Designing an antibody Fv against a Streptomyces DUF2690 domain-containing protein

A leucine on a loop of this Streptomyces DUF2690 domain-containing protein sits between the two chains of the starting antibody Fv. The modelled site takes in that loop and the neighbouring strands.

Target: DLERRVNLRLRRQVLLLCAAMVTPAAVVHASRTTASQPAARPPVCTLRSCEGRNPRTTACEDPVTTASHTAADGARLEIRLSPSCRAGWIRAWPTHPGFGIEITGPDARPQSAVEGARPAGGEVTTTTMIAAPHPGSLRACYYPSLGHPGRECFYGTRAP

Starting design: VH: QVQLQQSGPEVVKPGASVKMSCKASGYTSTEDPMHWVRQKPGQGLDWIGYISFDNGYPDYDEKFKGKATLTSDTSTSTAYMELSSLRSEDTAVYYCARLYFNRKKRTLLMYWGQGTLVTVSS VL: DIVMTQSPDSLAVSLGERVTMNCKSSQSLYLLYKGEDALAWYQQKPGQSPKLLIYWASKRASGVPDRFSGSGSGTDFTLTISSVQAEDVAVYYCQQLHDYWTFGGGTKLEIK

Here is the predicted structure of the unmutated complex.
């Protein structure tokens, strides 16, 4: 996974930098030689400008899971959030074809929904992104199929 | 062709229980649950609940919890409903029904059993 | 629970007349992931099981005559019979499939 590869490289870079910090230096000027952290790069989109974008191909590199749900039919769902992009979406692992997933912001806006077929090999299904100014107000709903009429909804909350 | 065959009529006394069946034949799928619907004489349709053949979990409309118990036997494609503590107001026809969505044609089909008349009489 | 309300409770019309009957839900029946309203209409003749007429609010089920049509969206739906025939004497039910199932109370159609 790309996220694990990036984290592994960052850890190695930090270790190498720490080894170079062991020098006896002139007392007065040592404090002025400390390098500043590079400025954080701006996100590729935020809030409204993320809407409708595919989370798998949009470089919101900080996604976290804020809520998880296991449906009565065994499907698993997650509300995903990028704090930097301030956008949310659903990831789902359904058990039946013909399911639906829907993510909704406050007052039923903004929304994204997908009807999916169960792919071979258990591939994940996602919605597109919606703006998430208030992550705890994101609601995810799962529709198992037309024959199983009960929907199951849950809200984004703090990480466990 | 899909057919839903229900068990025959029942005449019982107040306080008794009855268990009825609904057998699916023809095109059978474990993904399509069996629904149950009550119709009292001269009245409309009341959804009771459903049971899924693939996991055996039932779900009920609130007013039938404790009155109806739904079970299934996947090996015979048969769903069952037991009604307990019967009273005269439980006299009704009880239907089973199954919804099928043809994904290729994008058409929806609804199959209904012929109904089981339960008469509760002193 | 989504409540379904039908009106009128009954109506009597002459053969060949156009008939409309209404169904109102307490919440929107629109399913965003389907792009459709989860509303169906059934016909039930005396002594028979219900028969599906209309699904997705406006799509005729297989074998249903063209004189039956459904319309509406969101919370307000209409079943229309363009030219009533003797065989149309029945009770008509709407049903929501948005969250569990709920049926309306029915509209009884009679011929004068």
């Amino acid at each position: 996974d790309l996220e694990r590869r990036v984290n592994l490289r960052l850890r190695r870079q930090v270790l190498l930098l720490c080894a170079a910090m062991v020098t006896p230096a002139a007392v007065v000027h040592a404090s002025r030689t400390t390098a500043s952290q590079p400025a954080a790069r701006p996100p590729v989109c935020t809030l409204r400008s993320c809407e409708g974008r595919n989370p798998r191909t949009t470089a919101c590199e900080d996604p976290v899971t804020t809520a998880s749900h296991t449906a009565a039919d065994g499907a698993r769902l997650e509300i995903r959030l990028s704090p930097s992009c301030r956008a949310g979406w659903i990831r789902a692992w359904p058990t039946h074809p013909g399911f639906g997933i829907e993510i909704t912001g406050p007052d039923a806006r903004p929304q994204s929904a997908v009807e999916g077929a169960r792919p071979a090999g258990g591939e994940v299904t996602t919605t597109t992104m919606i703006a998430a100014p208030h992550p705890g107000s994101l609601r995810a709903c799962y529709y198992p199929s037309l024959g199983h009429p009960g929907r199951e909804c849950f809200y984004g909350t703090r990480a466990p | 062709q899909v057919q839903l065959q229900q068990s025959g009529p029942e005449v019982v006394k107040p306080g008794a229980s009855v268990k009825m069946s609904c057998k699916a034949s023809g095109y059978t799928s474990t993904e399509d649950p069996m629904h149950w619907v009550r119709q009292k004489p001269g009245q409309g349709l009341d959804w009771i609940g459903y049971i899924s053949f693939d996991n055996g979990y039932p779900d009920y409309d609130e007013k039938f919890k404790g009155k109806a118990t739904l079970t299934s036997d996947t090996s015979t494609s048969t769903a069952y409903m037991e009604l307990s503590s019967l009273r005269s107001e439980d006299t009704a026809v009880y239907y089973c029904a199954r919804l099928y969505f043809n994904r290729k044609k994008r058409t929806l089909l609804m199959y209904w059993g012929q109904g089981t008349l339960v008469t509760v009489s002193s | 629970d989504i409540v379904m309300t039908q009106s009128p409770d009954s109506l009597a019309v002459s053969l060949g007349e156009r008939v409309t009957m209404n169904c109102k839900s307490s919440q929107s029946l629109y399913l965003l992931y389907k792009g459709e309203d989860a509303l169906a209409w059934y016909q039930q003749k005396p002594g028979q099981s219900p028969k599906l007429l209309i699904y997705w609010a406006s799509k005729r089920a297989s074998g249903v005559p063209d004189r039956f049509s459904g319309s509406g969206s969101g919370t307000d739906f209409t079943l229309t019979i363009s030219s009533v025939q003797a065989e149309d004497v029945a009770v008509y039910y709407c049903q929501q499939l948005h969250d569990y199932w709920t049926f309306g109370g029915g509209t009884k159609l009679e011929i004068k």

Every structure and binding change here is a computational prediction, not an observation. Numbering is sequential along each chain. Binder residues carry VH or VL, and unprefixed residues, such as that leucine, L146, are the target's. Each trial is compared with the incumbent, the best design so far.

Trial 1. VL K34, in CDR-L1, lies against L146 and forms a salt bridge with E115. Following VL K34R, how does predicted binding compare with the incumbent's?

Result: It is far worse, and the variant cannot be placed reliably. Arginine keeps the charge, so its bulkier, flat tip may fit poorly between E115 and L146.

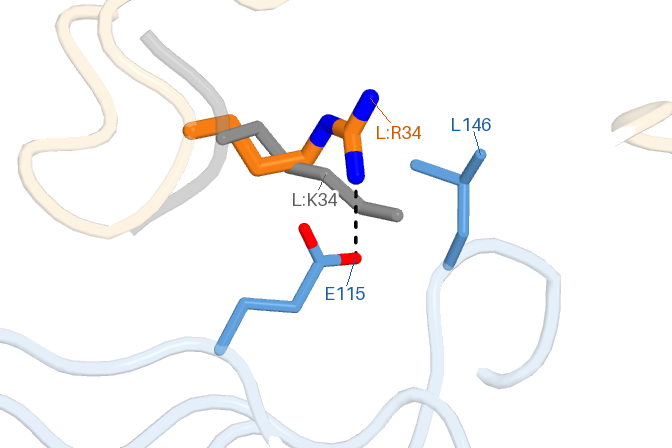
VL K34R beside E115 and L146, with the old side chain gray, the new one orange and the target's residues blue. These views use one predicted model apiece and draw its polar contacts as dashes; the description keeps to bonds found in a majority of the models.

Trial 2. VL Y33, also in CDR-L1, rests on F99, G100, E115 and Y143. Should we expect VL Y33H to boost binding?

Result: Yes, a boost is predicted, and this becomes the incumbent. Histidine gives up F99 but hydrogen-bonds to E102 through side chain and backbone, while the VL L32 backbone also bonds to E102. The smaller polar ring probably lets the loop settle against this glutamate.

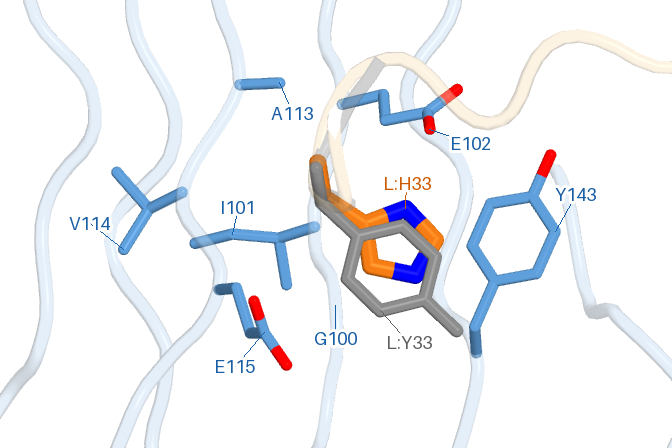
VL Y33H among G100, E102, E115 and Y143.

Trial 3. VH L99, in CDR-H3, leans on L146. Would the VH L99D variant be a stronger or a weaker candidate?

Result: Far weaker, by prediction, with no dependable binding geometry. Aspartate likely replaces a hydrophobic contact with a charge that is costly to shield from water.

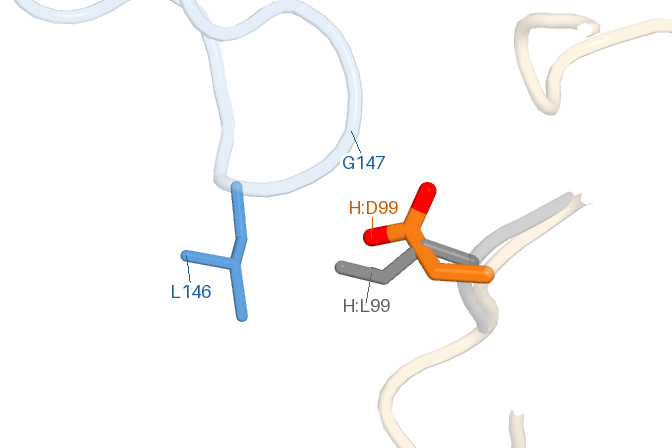
VH L99D near L146 and G147.

Trial 4. In CDR-H1, VH E31 grazes P97 and H148, and VH P33 sits against G147 and H148. What is the expected outcome of VH E31L with VH P33Y?

Result: Binding is likely much impaired, and the docking is uncertain. Tyrosine may crowd the target loop, but neither mutation can be blamed alone.

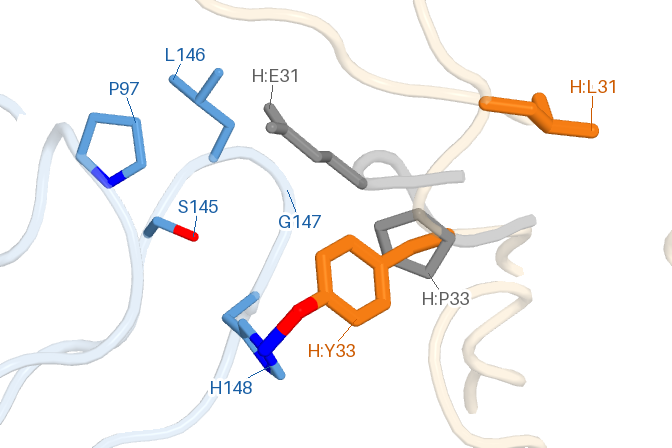
VH E31L and VH P33Y near P97, G147 and H148.

Trial 5. VH P33V alone replaces the proline that meets G147 and H148. How does the variant compare with the incumbent?

Result: It is predicted to bind comparably and is not kept. Valine preserves those contacts, though VH R103 leaves P97. A compact nonpolar side chain seems sufficient, even without proline's ring.

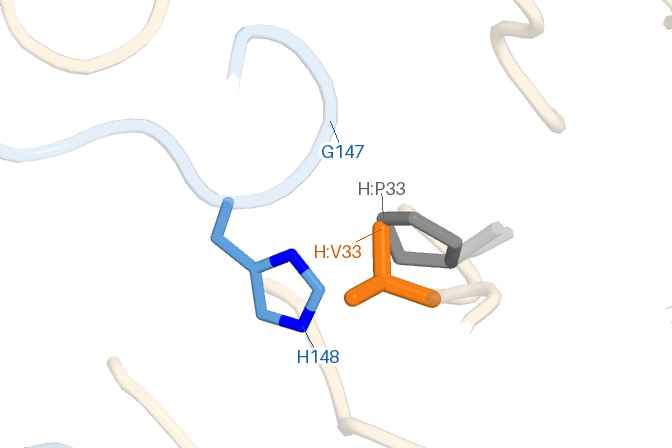
VH P33V beside G147 and H148.

Trial 6. VH P33Q puts glutamine in the same spot against G147 and H148. Should we expect a boost?

Result: No, expect a steep decline, with no trustworthy model of the complex. Set beside valine, glutamine is probably too long or too polar for this close approach.

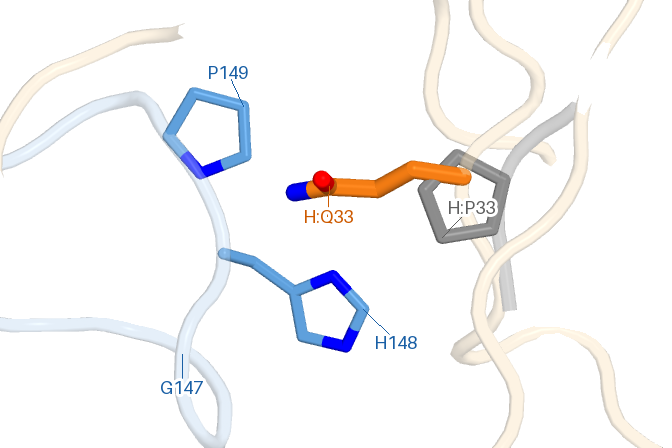
VH P33Q near G147, H148 and P149.

Trial 7. VH Y57, in CDR-H2, has no consistent contact with the target. Would VH Y57K make a stronger or a weaker candidate?

Result: Stronger, the prediction says, and it becomes the incumbent. Lysine only brushes A72, so the contacts do not explain the gain.

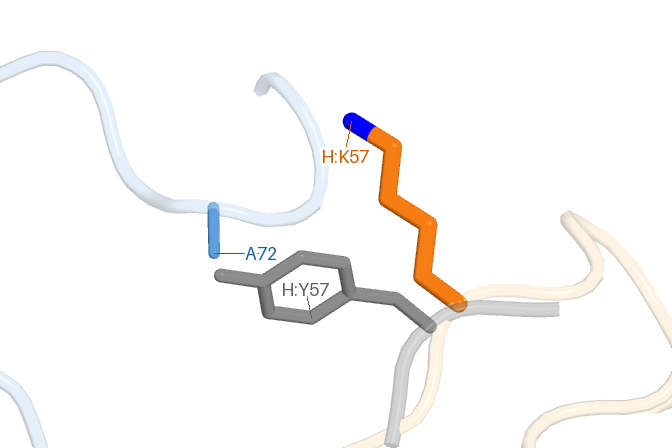
VH Y57K with target residue A72.

Trial 8. VH F101, in CDR-H3, covers L146. VL H98, in CDR-L3, touches Y143 and hydrogen-bonds to R151. What is the expected outcome of VH F101Y with VL H98E?

Result: Binding is likely improved, and both mutations are carried forward. Tyrosine stays on L146, while glutamate hydrogen-bonds to Y143 and forms a salt bridge with R151. VH R103 shifts from P97 and G98 to E115, G116 and A117, and VH D54 loses its bond to H96. The new charge pair is a plausible cause, though this trial cannot divide the credit.

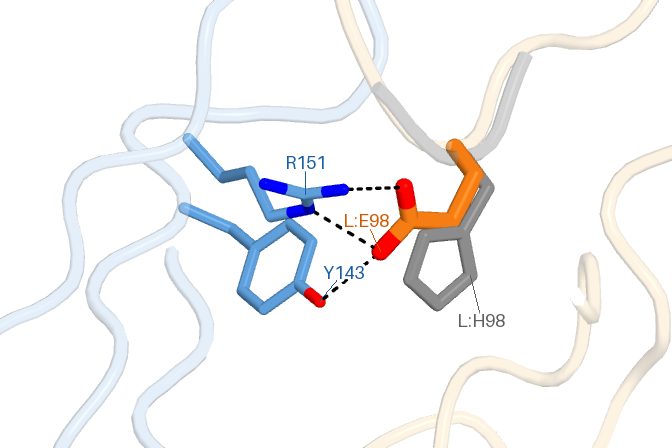
VL H98E with Y143 and R151.

Trial 9. VH E31 skims P97 and H148, and VH P33 contacts G147 and H148. Following VH E31D with VH P33I, how does binding compare?

Result: It is predicted to be worse. Aspartate makes no lasting contact, and isoleucine holds H148 but not G147. VH S52 loses its bond to H148 and VH R103 leaves G116, although VL D99 gains a bond to the G150 backbone. Isoleucine may nudge the loop aside, but the shortened acid could also matter.

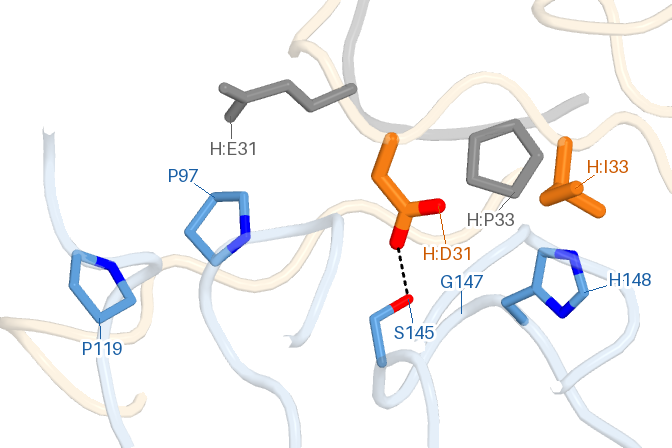
VH E31D and VH P33I near P97, G147 and H148.

Trial 10. VH Y101 lies over L146. Should we expect VH Y101I to boost binding?

Result: No, expect little change, so tyrosine stays. Isoleucine still meets L146. VH R103 swaps E115, G116 and A117 for P97, while VH W47 reaches P149 and VL L97 closes on L146. Hydrophobic cover appears to matter more here than a ring or hydroxyl.

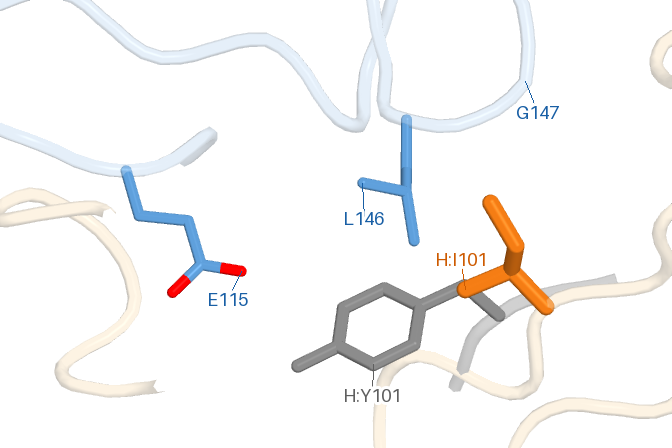
VH Y101I near E115, L146 and G147.

Trial 11. VH S52, in CDR-H2, hydrogen-bonds to H148, and VL K34 touches L146 and pairs with E115. Would VH S52L with VL K34Y be a stronger or a weaker candidate?

Result: Much weaker, as modelled. Leucine touches H148 without the hydrogen bond. Tyrosine meets L146 and bonds to the backbone of G98 and L146, but the salt bridge is gone. VH R103 also leaves E115, and VL E98 fits less closely against R151. The lost polar pairings probably outweigh the new contacts, though each mutation's share is unknown.

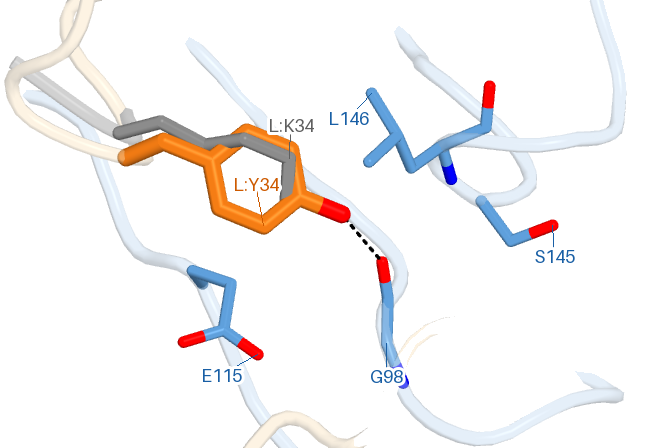
VL K34Y near G98, E115 and L146.

Trial 12. VH Y50, in CDR-H2, spans H148 and P149. What is the expected outcome of VH Y50A?

Result: Binding is likely severely impaired. Alanine reaches only P149. The VH S52 bond to H148 disappears, as does the packing of VL W101 against P149 and of VL E98 against R151. The large ring seems to position the target loop for its other partners.

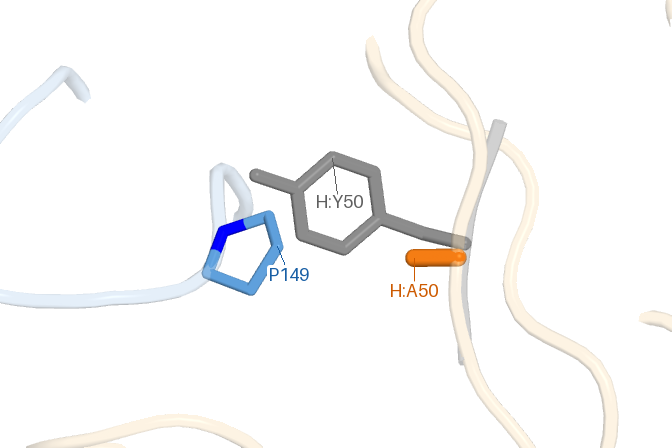
VH Y50A beside P149.

Trial 13. VL E98 hydrogen-bonds to Y143 and pairs with R151. Following VL E98I, how does binding compare?

Result: It is computed to be worse. Isoleucine touches R151 but can make neither polar interaction. VL D99 gains a bond to the G150 backbone, and VH R103 leaves G116. This supports the inference that the carboxylate contributes more than simple packing does.

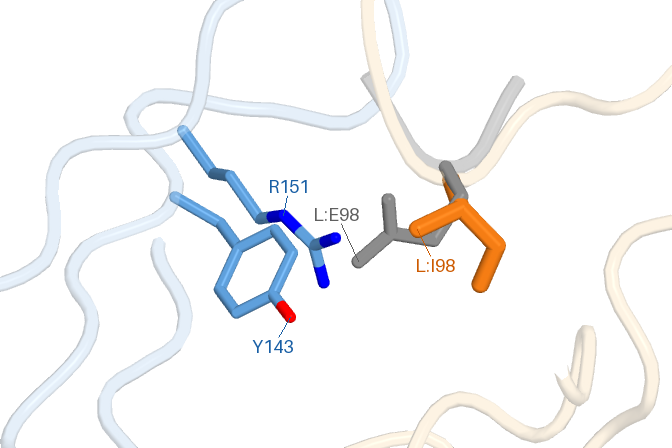
VL E98I with Y143 and R151.

Trial 14. VL L97, in CDR-L3, makes only glancing contact with L146. Should we expect VL L97D to boost binding?

Result: No, expect a large decline, and the variant has no reliable placement. So light a contact hardly explains this. As with VH L99D, a charge may be unwelcome in the hydrophobic surroundings of L146.

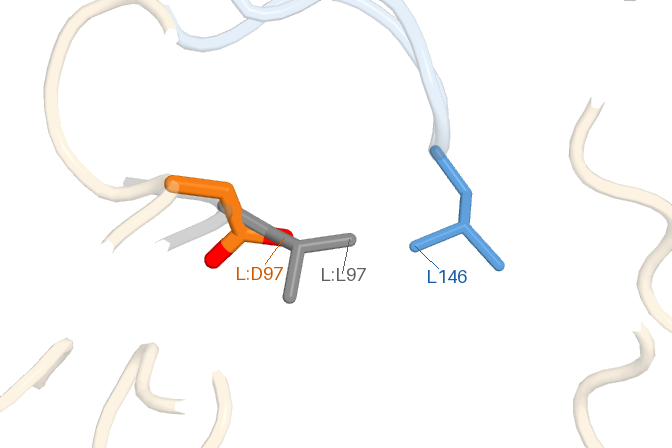
VL L97D near L146.

Trial 15. VH E31 lightly touches P97 and H148. VL H33 contacts G100, E115 and Y143 and hydrogen-bonds to E102. Would VH E31F with VL H33N be a stronger or a weaker candidate?

Result: Far weaker, by prediction, and how it would dock is unclear. Asparagine may not reproduce the ring's fit, or phenylalanine may disturb the edge of the site. The paired mutations leave this unresolved.

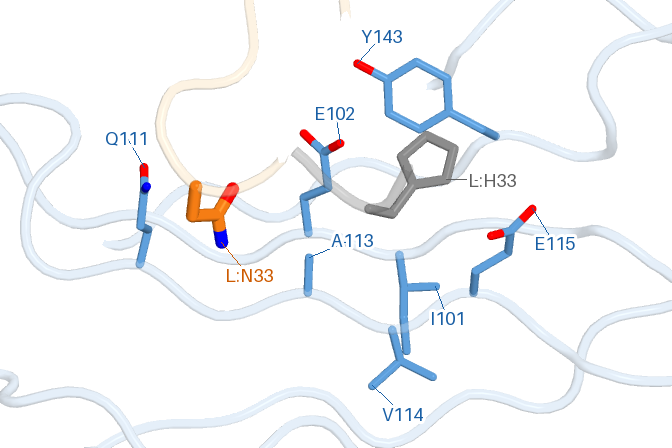
VL H33N near E102, E115 and Y143.

Trial 16. VL Y100, in CDR-L3, rests against P149 and G150. What is the expected outcome of VL Y100H?

Result: Binding is likely comparable, and the incumbent stands. Histidine keeps G150 but loses P149, perhaps at little cost because other binder residues also cover that proline.

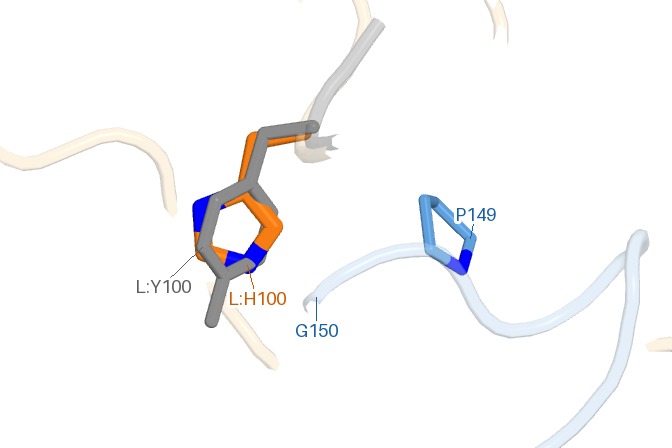
VL Y100H beside P149 and G150.

The best design comes from trial 8 and carries VH Y57K, VH F101Y, VL Y33H and VL H98E. It is predicted to bind far better than the start, through a confidently modelled interface.

Final design: VH: QVQLQQSGPEVVKPGASVKMSCKASGYTSTEDPMHWVRQKPGQGLDWIGYISFDNGKPDYDEKFKGKATLTSDTSTSTAYMELSSLRSEDTAVYYCARLYYNRKKRTLLMYWGQGTLVTVSS VL: DIVMTQSPDSLAVSLGERVTMNCKSSQSLYLLHKGEDALAWYQQKPGQSPKLLIYWASKRASGVPDRFSGSGSGTDFTLTISSVQAEDVAVYYCQQLEDYWTFGGGTKLEIK

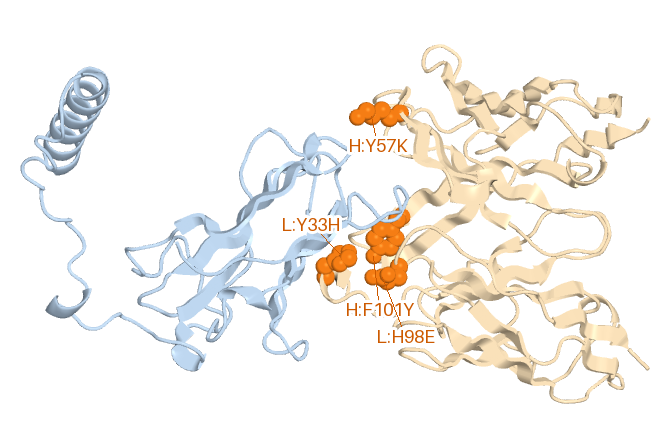
The final complex, with the target pale blue, the binder pale orange and the side chains that differ from the start as orange spheres.

The predictions favor a hydrophobic enclosure for L146, with leucine at VH L99 and VL L97 and either tyrosine or isoleucine at VH 101. Along G147 to P149, they favor a compact proline or valine at VH 33 and the large ring of VH Y50, with VH S52 and VH H35 supplying hydrogen bonds in the model.

Around that core, they favor matched polar partners: VL H33 for E102, VL K34 for E115, and VL E98 for Y143 and R151. Lysine is preferred to tyrosine at VH 57 for unclear reasons, while VL 100 accepts tyrosine or histidine.

The changes to avoid, on these predictions, are aspartate at VH 99 or VL 97, glutamine at VH 33, alanine at VH 50, isoleucine at VL 98, and even the charge-preserving arginine at VL 34.